A tryptophan on a helix, flanked by charged side chains, marks this site on a CGNR zinc finger protein from Actinomycetospora. A nearby loop adds a phenylalanine and a leucine. The binder is a helical minibinder of 63 residues.

Target sequence: MSTIEVSRREQAAWSTREHVRRMAVSAFGAIEAIEPVEGFHGLSRPVLDEPLAGVQAGRLVAEVATGALREWALRARGAGRTWDEVGAALDLRAEPGGTSRAEAAWEWLVEHRPPAPSPRTGAPSSAVWTCTTCAARVRDTGPFASHPDDRETGHHDYCPRRVAALEAWRTEGGTDA

Starting binder: SRLYTLSEVFDLFQLMRFQGKSNEEAYESFIDYMEKNYEDEEDRKTFLKMLDDIKEFFKEVDQ

Computed backbone of the complex, before any changes:
């Protein structure tokens, strides 16, 4: 894939991210705020006052994009393209001893069974984010443990957000041991 | 000091353009950032390649 093709795709991705942000404002009630870009003098970027509106907008765009995949695949079929060619356009690969690329495309777009994720490297699932209250980099392991410190590690010791979560947990009958 | 991905560099380059910077001014802002925040020479080479490719892309967009 050429350098120009890579940049065109990046510009399309940028445009899509901008549409999601604007949709969060226009359709889901967010307000734009301004955030300086660290390390770049005088540069500011728009952000959402309520990030959940960005989640709502992203979900809507994903639903629309999924429908477009089916629409254009069926038009390609009507124009004489094979299901294997549709699979190639989706960057699907045949699995040795398993589903062909053509079958995978059919299952995804007609039977609504998206391809399985690639096997993971065995690393535990977690996400990393910056806490807006204490500025620490927090490792989030999901909503599966009962104790707040087991779900989120890395807050500063006296982070008001962490303290509030511990108080809520204790109020609901939790115990430190 | 973190390393930017291609998508992040592209996004910030486009943001700078929309805020009125020329392609050259945006490029120079990234060079300044790299000089202050990237210590490894291979990271610098990778970053410069991304930045050069992006600048060339926007040069063609402007034609």
């Amino acid at each position: 894939m050429s350098t120009i093709e890579v940049s065109r795709r990046e510009q399309a991705a940028w445009s899509t991210r901008e549409h999601v942000r604007r949709m969060a404002v226009s359709a889901f009630g967010a307000i734009e705020a301004i955030e300086p870009v660290e390390g770049f003098h005088g540069l500011s970027r728009p952000v959402l006052d309520e990030p959940l509106a960005g989640v709502q907008a992203g979900r809507l765009v994903a639903e629309v994009a999924t429908g477009a995949l089916r629409e254009w695949a069926l038009r390609a079929r009507g124009a004489g393209r094979t299901w294997d060619e549709v699979g190639a356009a989706l960057d699907l690969r045949a699995e040795p001893g398993g589903t062909s690329r053509a079958e995978a495309a059919w299952e995804w777009l007609v039977e609504h069974r998206p391809p399985a994720p690639s096997p993971r490297t065995g690393a535990p699932s977690s996400a990393v984010w910056t806490c807006t209250t204490c500025a620490a980099r927090v490792r989030d392991t999901g909503p599966f443990a009962s104790h707040p410190d087991d779900r989120e590690t890395g807050h500063h010791d006296y982070c008001p957000r962490r303290v509030a979560a511990l108080e809520a947990w204790r109020t609901e009958g939790g115990t430190d041991a | 000091s973190r390393l930017y991905t291609l998508s992040e560099v592209f996004d910030l380059f486009q943001l700078m353009r929309f805020q009125g910077k020329s392609n050259e001014e945006a490029y120079e802002s990234f060079i300044d950032y790299m000089e202050k925040n990237y210590e490894d020479e291979e990271d610098r080479k990778t970053f410069l390649k991304m930045l050069d490719d992006i600048k060339e892309f926007f040069k063609e967009v402007d034609q």

All structures and binding effects described here come from computation, and none is measured. Each candidate is built on, and compared with, the best design so far, called the reference. Mutations are always in the binder.

Q: How does M16I/E60D alter the interaction with the target?

A: The predicted interaction is diminished, and the starting design stays the reference. In the binder's first helix, Met16 lies against target Phe40 and Leu43, whereas the shorter, branched Ile16 reaches only Leu43. That loss is the likelier cause, since binder position 60 only grazes target Ile4 either way.

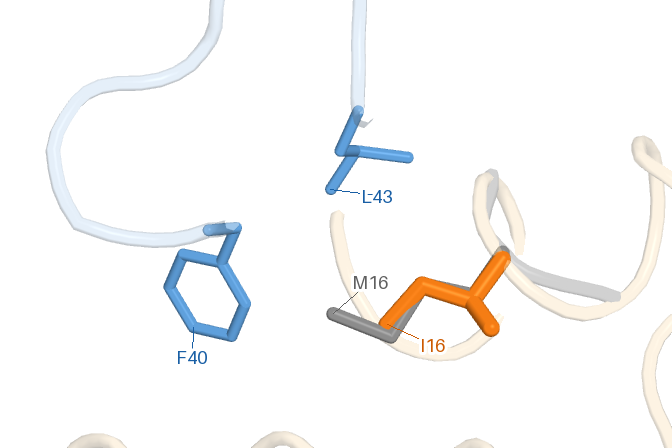
M16I beside target Phe40 and Leu43, with the old side chain gray, the new one orange and target residues blue. Throughout, dashed lines are the polar contacts of just the one model drawn; only those that persist from model to model count as bonds in the text.

Q: In which direction does L6Y/D11Q shift predicted affinity?

A: Upward, by prediction, and this becomes the reference. Binder Tyr6, in the first helix, keeps leucine's contact with target Glu10, reaches target Val6 and hydrogen-bonds to target Ser7. Binder Gln11 stays against target Trp14, trading aspartate's salt bridge with target Arg17 for hydrogen bonds to Arg17 and Glu10. Either mutation could contribute.

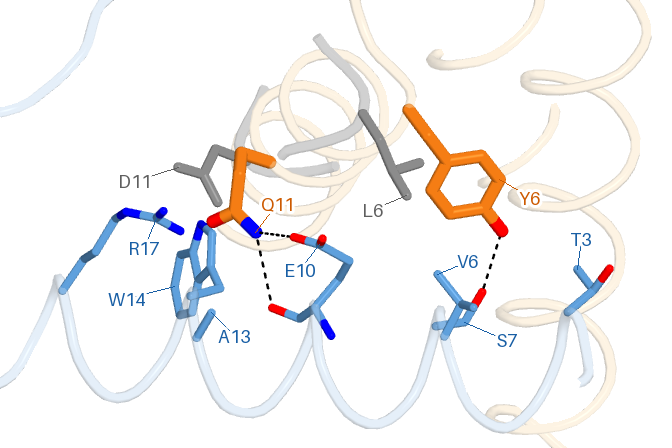
L6Y/D11Q near target Val6, Ser7, Glu10, Trp14 and Arg17.

Q: Would Y4L/Q11D be expected to raise or lower binding?

A: Neither; predicted binding is about unchanged, and the reference stands. In a binder loop, Leu4 touches target Phe40 as tyrosine does. Binder Asp11 regains the salt bridge to target Arg17 but sits near the like charge of target Glu10, effects that may cancel. This hints that Tyr6 supplies much of the preceding gain.

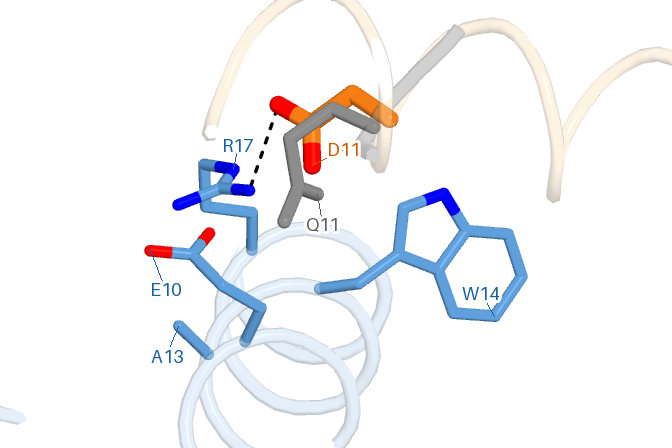
Q11D among target Glu10, Trp14 and Arg17.

Q: Is D53G/F57Y predicted to be a stronger or weaker binder than the reference?

A: About on par in the prediction, so it is not kept. In the binder's third helix, Gly53 gives up most of the contact with target Thr3. Binder Tyr57 still covers target Ser7 and Arg8, though no longer target Gln11, and hydrogen bonds shift around the binder's first helix. Retaining an aromatic ring may preserve enough of the fit.

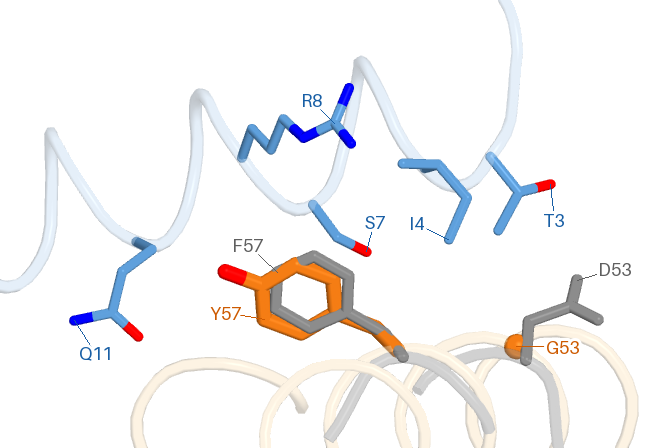
D53G/F57Y facing target Thr3, Ser7, Arg8 and Gln11.

Q: What does Q14H/Y33H do to the interaction?

A: It leaves the modelled interaction essentially unaltered, and the reference stays. Binder His14 rests on target Trp14 as glutamine does. In the binder's second helix, His33 keeps tyrosine's contact with target Phe40 and hydrogen-bonds to the backbone of target Gly39. Histidine, both flat and polar, seems an adequate substitute at each position.

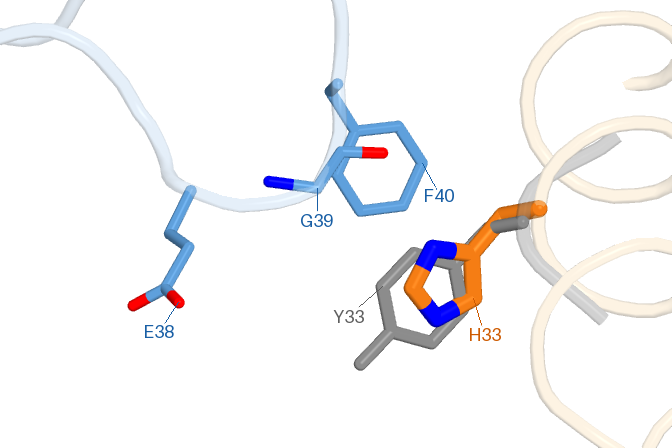
Y33H beside target Gly39 and Phe40.

Q: Which way does F18D/F47Y move computed affinity?

A: Predicted affinity rises, and both mutations are carried forward. Binder Phe18 leans on target Trp14, while Asp18 hydrogen-bonds to it, despite the nearby negative charge of target Glu18. Binder Leu15 also gains contact with Trp14, though binder Gln11 loses its hydrogen bonds to target Glu10. Binder position 47 makes no lasting target contact, so Asp18 is the more obvious explanation, but an indirect effect of Tyr47 remains possible.

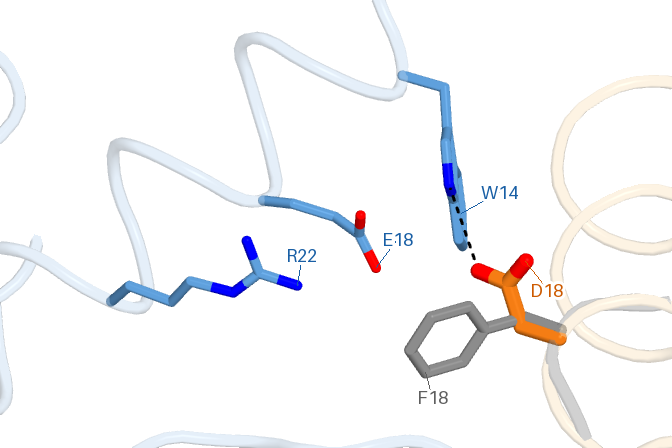
F18D near target Trp14, Glu18 and Arg22.

Q: Is L12H/L15A predicted to raise or lower binding?

A: Lower it sharply, according to the prediction, so it is set aside. In the reference's first helix, Leu12 touches target Phe40, and Leu15 fits among target Trp14, Leu43 and Arg45. The candidate cannot be placed reliably on the target, so its contacts are unknown. A polar ring and a small methyl group probably replace too little of that nonpolar surface.

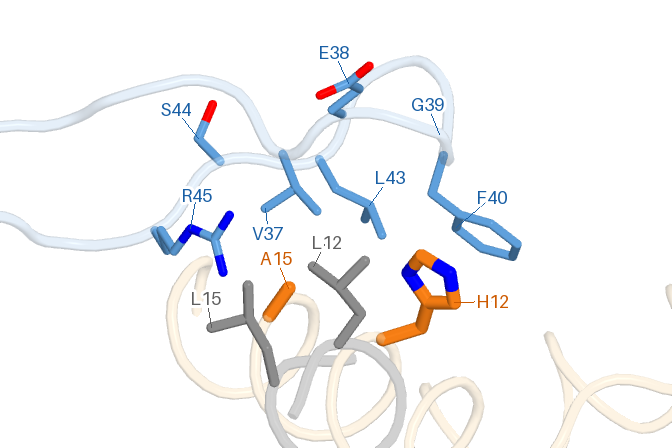
L12H/L15A near target Val37, Phe40, Leu43 and Arg45.

Q: Is Q19N/F57Y expected to make a stronger or weaker binder?

A: Neither; it is predicted to match the reference, which remains. Binder Asn19 keeps glutamine's hydrogen bond to the backbone of target Ser44, bonds to its side chain too and touches target Leu43. Binder Tyr57 retains phenylalanine's contacts and hydrogen-bonds to target Gln11. Binder Asp18 loses its bond to target Trp14, which may offset these additions.

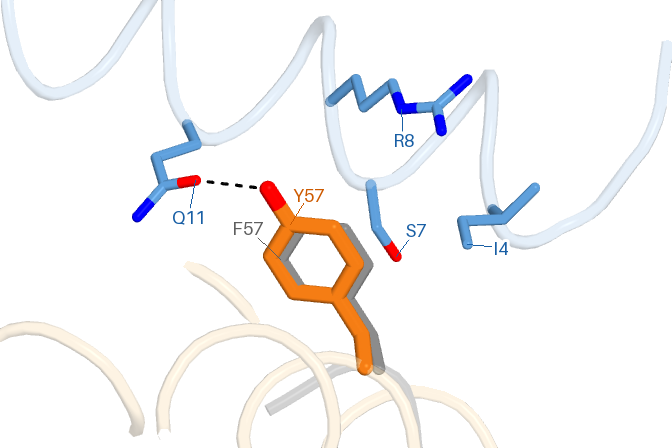
F57Y against target Ser7, Arg8 and Gln11.

Q: How does L12E/L15Y change the interaction?

A: The computed interaction is greatly diminished, and the candidate is dropped. Binder Glu12 leaves target Phe40 for a salt bridge with target Arg45. Binder Tyr15 still meets target Trp14 but swaps Leu43 and Arg45 for target Pro46 and Glu18, hydrogen-bonding to the latter. Binder Asp18 also loses its bond to Trp14. The new polar contacts apparently cannot make up for the leucines' fit.

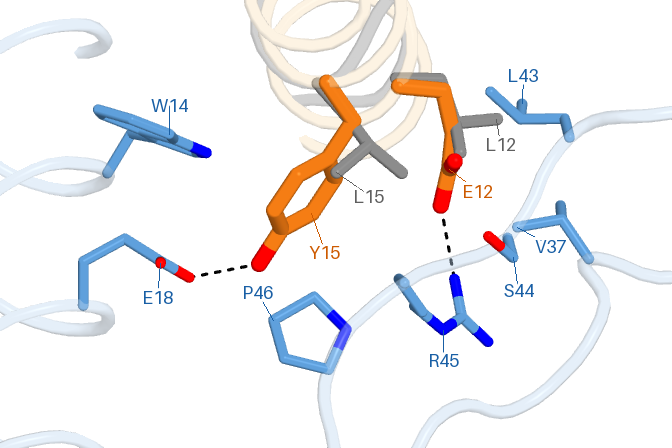
L12E/L15Y among target Trp14, Glu18, Leu43, Arg45 and Pro46.

Q: Where does L15I/F57D take modelled affinity?

A: Steeply downward in the prediction, leaving the reference in place. Binder Ile15 keeps target Trp14 and Arg45 but misses Leu43. Binder Asp57 touches only target Ser7, where phenylalanine also covers Arg8 and Gln11. Binder Tyr6 and Phe10 lose their hold on target Ser7 as well, suggesting a wider loosening that cannot be assigned to either mutation alone.

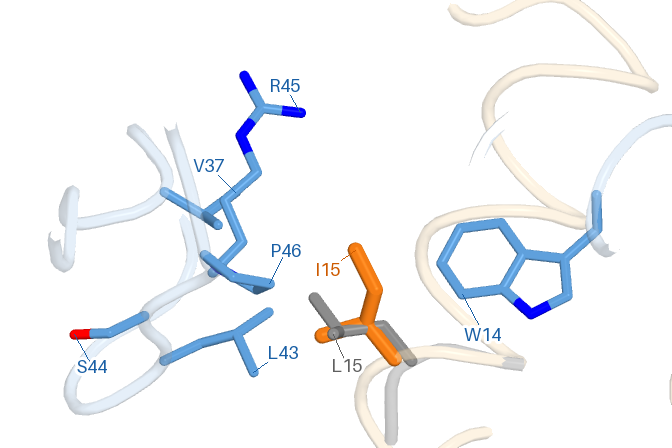
L15I among target Trp14, Leu43 and Arg45.

Q: Would L15K/F57L be expected to raise or lower binding?

A: It is expected to lower it greatly, and it is not kept. No trustworthy bound arrangement emerges. Binder Lys15 would bring a positive charge to leucine's place near target Arg45, and binder Leu57 removes the ring that lies along target Ser7, Arg8 and Gln11. Both are plausible liabilities.

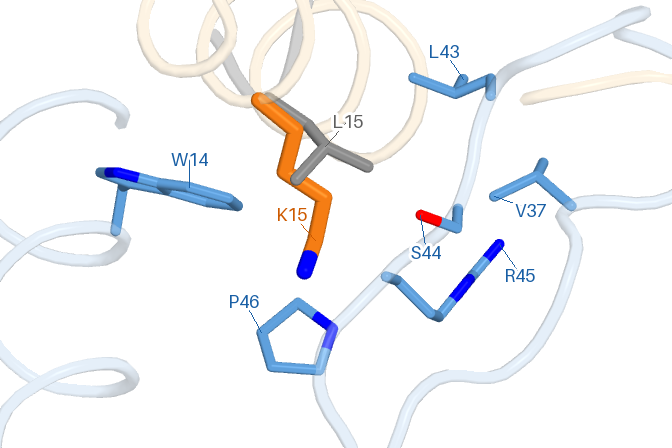
L15K near target Trp14, Leu43 and Arg45, with the variant laid onto the earlier design's pose.

Q: Is L15A/Q19L modelled as stronger or weaker than the reference?

A: Far weaker, as modelled, so the reference holds. Binder Ala15 loses target Trp14 and Arg45 and only brushes Leu43. Binder Leu19 touches target Leu43, but its side chain cannot form glutamine's hydrogen bond to the backbone of target Ser44. Binder Asp18 also loses its bond to Trp14. Nonpolar bulk added one helical turn away seems not to replace Leu15.

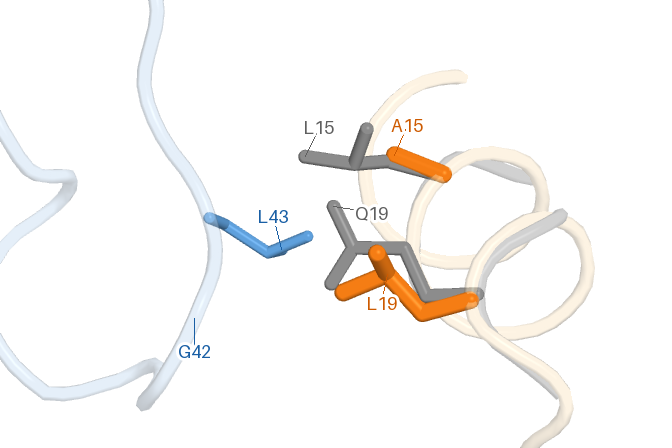
L15A/Q19L near target Gly42 and Leu43, with the old binder laid onto the new pose.

Q: How does Y4R/F57T affect the interaction?

A: The predicted interaction is diminished, and neither mutation is kept. Binder Arg4 exchanges tyrosine's contact with target Phe40 for a hydrogen bond to the backbone of target Glu38. Binder Thr57 hydrogen-bonds to target Ser7 but falls short of Arg8 and Gln11. The new bonds seem a poor trade for broad aromatic contact.

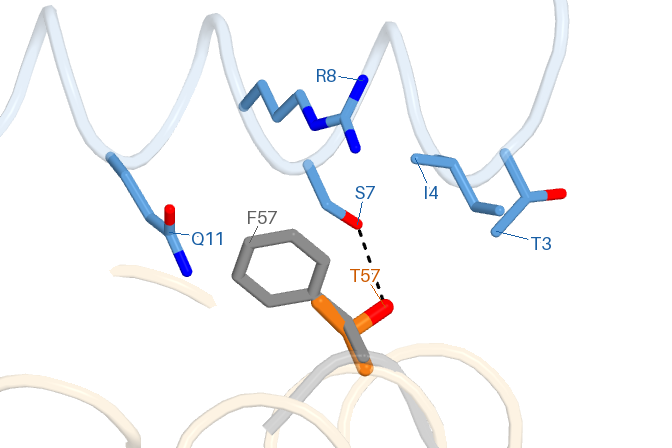
F57T facing target Ser7, Arg8 and Gln11.

Q: In which direction is Q11R/F30R expected to move affinity?

A: Downward; predicted affinity drops, and the reference is unchanged. Binder Arg11 stays on target Trp14 and forms a salt bridge with target Glu10, but approaches the like charge of target Arg17. In the second helix, binder Arg30 still touches target Phe40, yet binder Met16 and Tyr33 lose that ring. Charge repulsion, disturbed packing or both could be responsible.

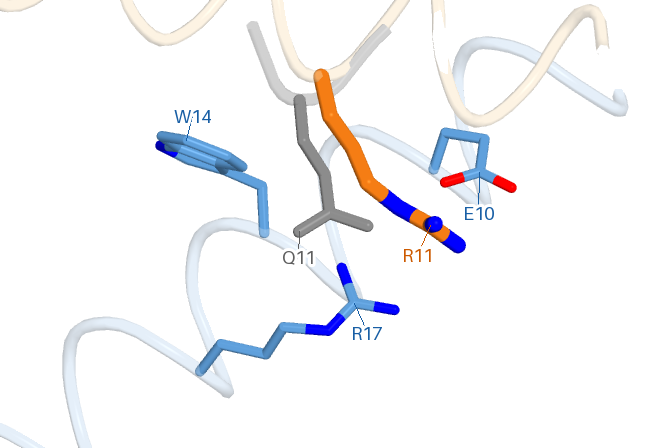
Q11R among target Glu10, Trp14 and Arg17.

Q: Does S7N/S29V raise or lower predicted binding?

A: It lowers predicted binding greatly and is discarded. Binder Asn7 keeps serine's hydrogen bond to target Glu10 and lies more closely against it. Binder Val29 makes fuller contact with target Phe40 than serine does. These contacts do not explain the loss, though the larger side chains might crowd the fit or strain the binder's helices.

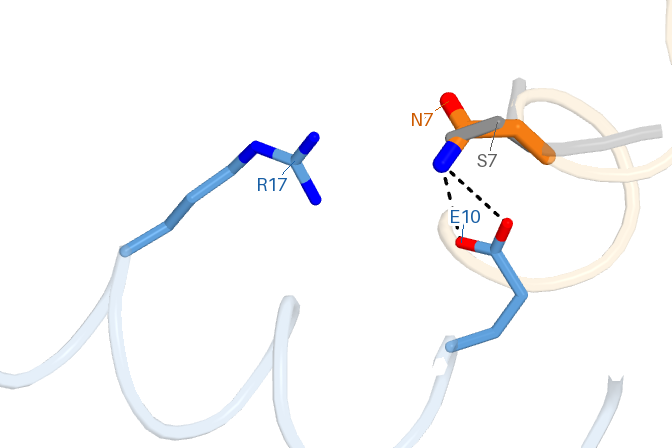
S7N near target Glu10 and Arg17.

Q: Is Y33N/F57T predicted to be a stronger or weaker binder?

A: Much weaker, by prediction, so the reference stays. Binder Asn33 touches target Phe40 and hydrogen-bonds to the backbone of target Gly39, much as histidine does there, but has no ring. Binder Thr57 reaches only target Ser7. Binder Tyr6 loses its bond to that serine and binder Asp53 leaves target Thr3, suggesting a looser grip on the start of the target helix.

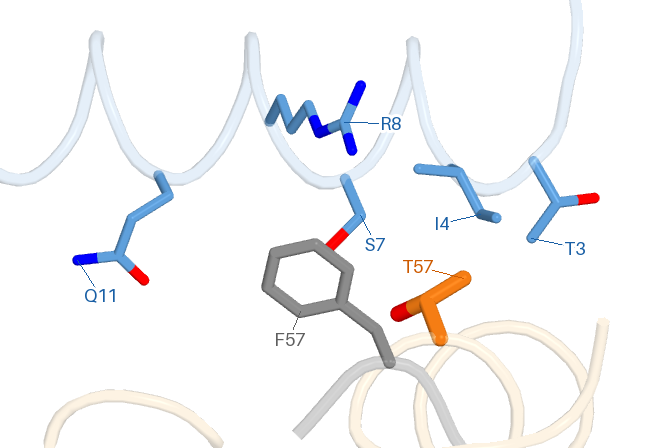
F57T near target Thr3, Ser7, Arg8 and Gln11.

Q: What effect does D18I/F57L have on the interaction?

A: The modelled interaction is greatly diminished, and the candidate is set aside. Binder Ile18 rests on target Trp14 without aspartate's hydrogen bond. Binder Leu57 touches target Thr3 and Ser7 but abandons Arg8 and Gln11, and binder Tyr6 again loses its bond to Ser7. Being nonpolar may not be enough at position 57, although Ile18 could share the blame.

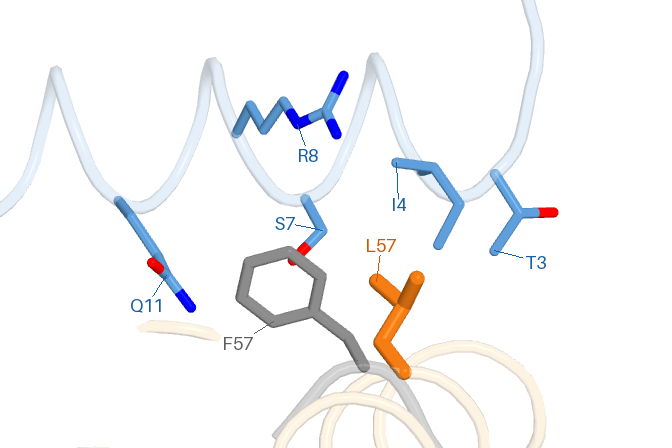
F57L near target Thr3, Ser7, Arg8 and Gln11.

Q: Which way does D53S/F57S shift computed affinity?

A: Far downward in the prediction, and the reference remains. Binder Ser53 and Ser57 only skim target Thr3 and Ser7, respectively, and binder Tyr6 and Asp18 lose their hydrogen bonds to the target. Since glycine at 53 is tolerated alongside Tyr57, the missing ring is the likelier cause.

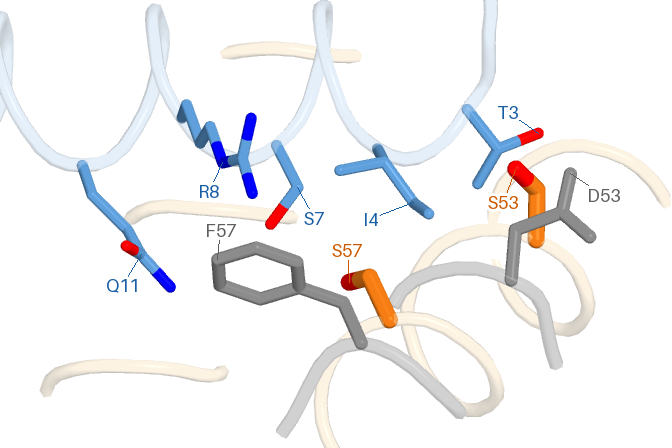
D53S/F57S facing target Thr3, Ser7, Arg8 and Gln11.

Q: Would F30H/Y33F be expected to raise or lower binding?

A: It is predicted to raise it, and this becomes the reference. Binder His30 keeps phenylalanine's contact with target Phe40, and binder Phe33 lies against target Gly39 and Phe40 as tyrosine does. Binder Tyr4 loses its contact with Phe40. The contacts offer no clear reason for the gain, and neither mutation is tested alone.

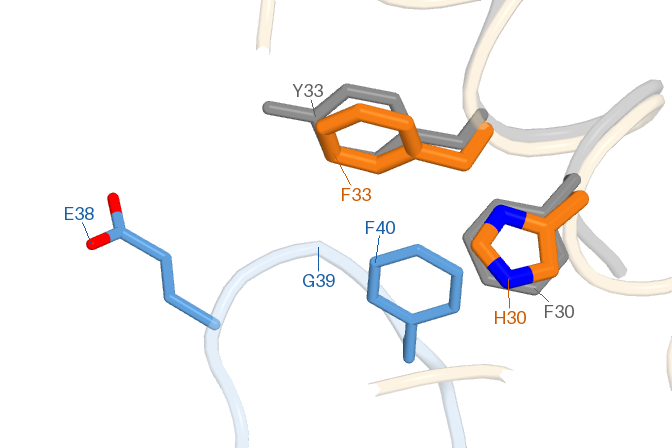
F30H/Y33F beside target Gly39 and Phe40.

This candidate is the best overall, carrying L6Y/D11Q, F18D/F47Y and F30H/Y33F. It is predicted to bind far better than the starting design, with a confidently modelled interface.

Final binder: SRLYTYSEVFQLFQLMRDQGKSNEEAYESHIDFMEKNYEDEEDRKTYLKMLDDIKEFFKEVDQ

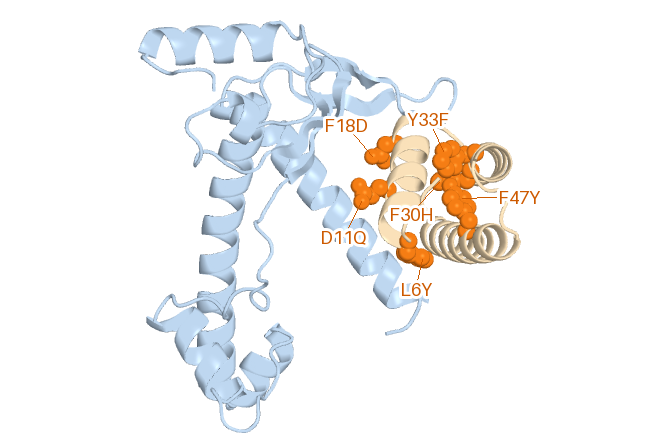
The final complex, with the target pale blue, the binder pale orange and side chains that differ from the start as orange spheres.

Q: What does this target want from a binder?

A: The predictions favor a nonpolar center with aromatic rings on either side, though paired mutations make each position's role an inference. Binder Leu15 fits among target Trp14, Leu43 and Arg45, and every candidate that replaces it fares far worse. Binder Leu12 and Met16 beside it cover target Phe40, as do the rings of binder His30 and Phe33. Binder position 57 favors phenylalanine or tyrosine along target Ser7 and Arg8, with binder Tyr6 and Phe10 lying against the same helix.

Around this center, the predictions favor hydrogen-bonding side chains: binder Ser7 toward target Glu10, Asp18 toward target Trp14, and glutamine or asparagine at 19 toward target Ser44. Binder position 11 accepts glutamine or aspartate, and 4, 14 and 53 appear to allow some change. The predictions argue against shrinking or charging the central leucines, removing the ring at 57, introducing arginines at 11 and 30 together, or enlarging both serines at 7 and 29. Extra polar contacts do not appear to repay the loss of a close nonpolar fit.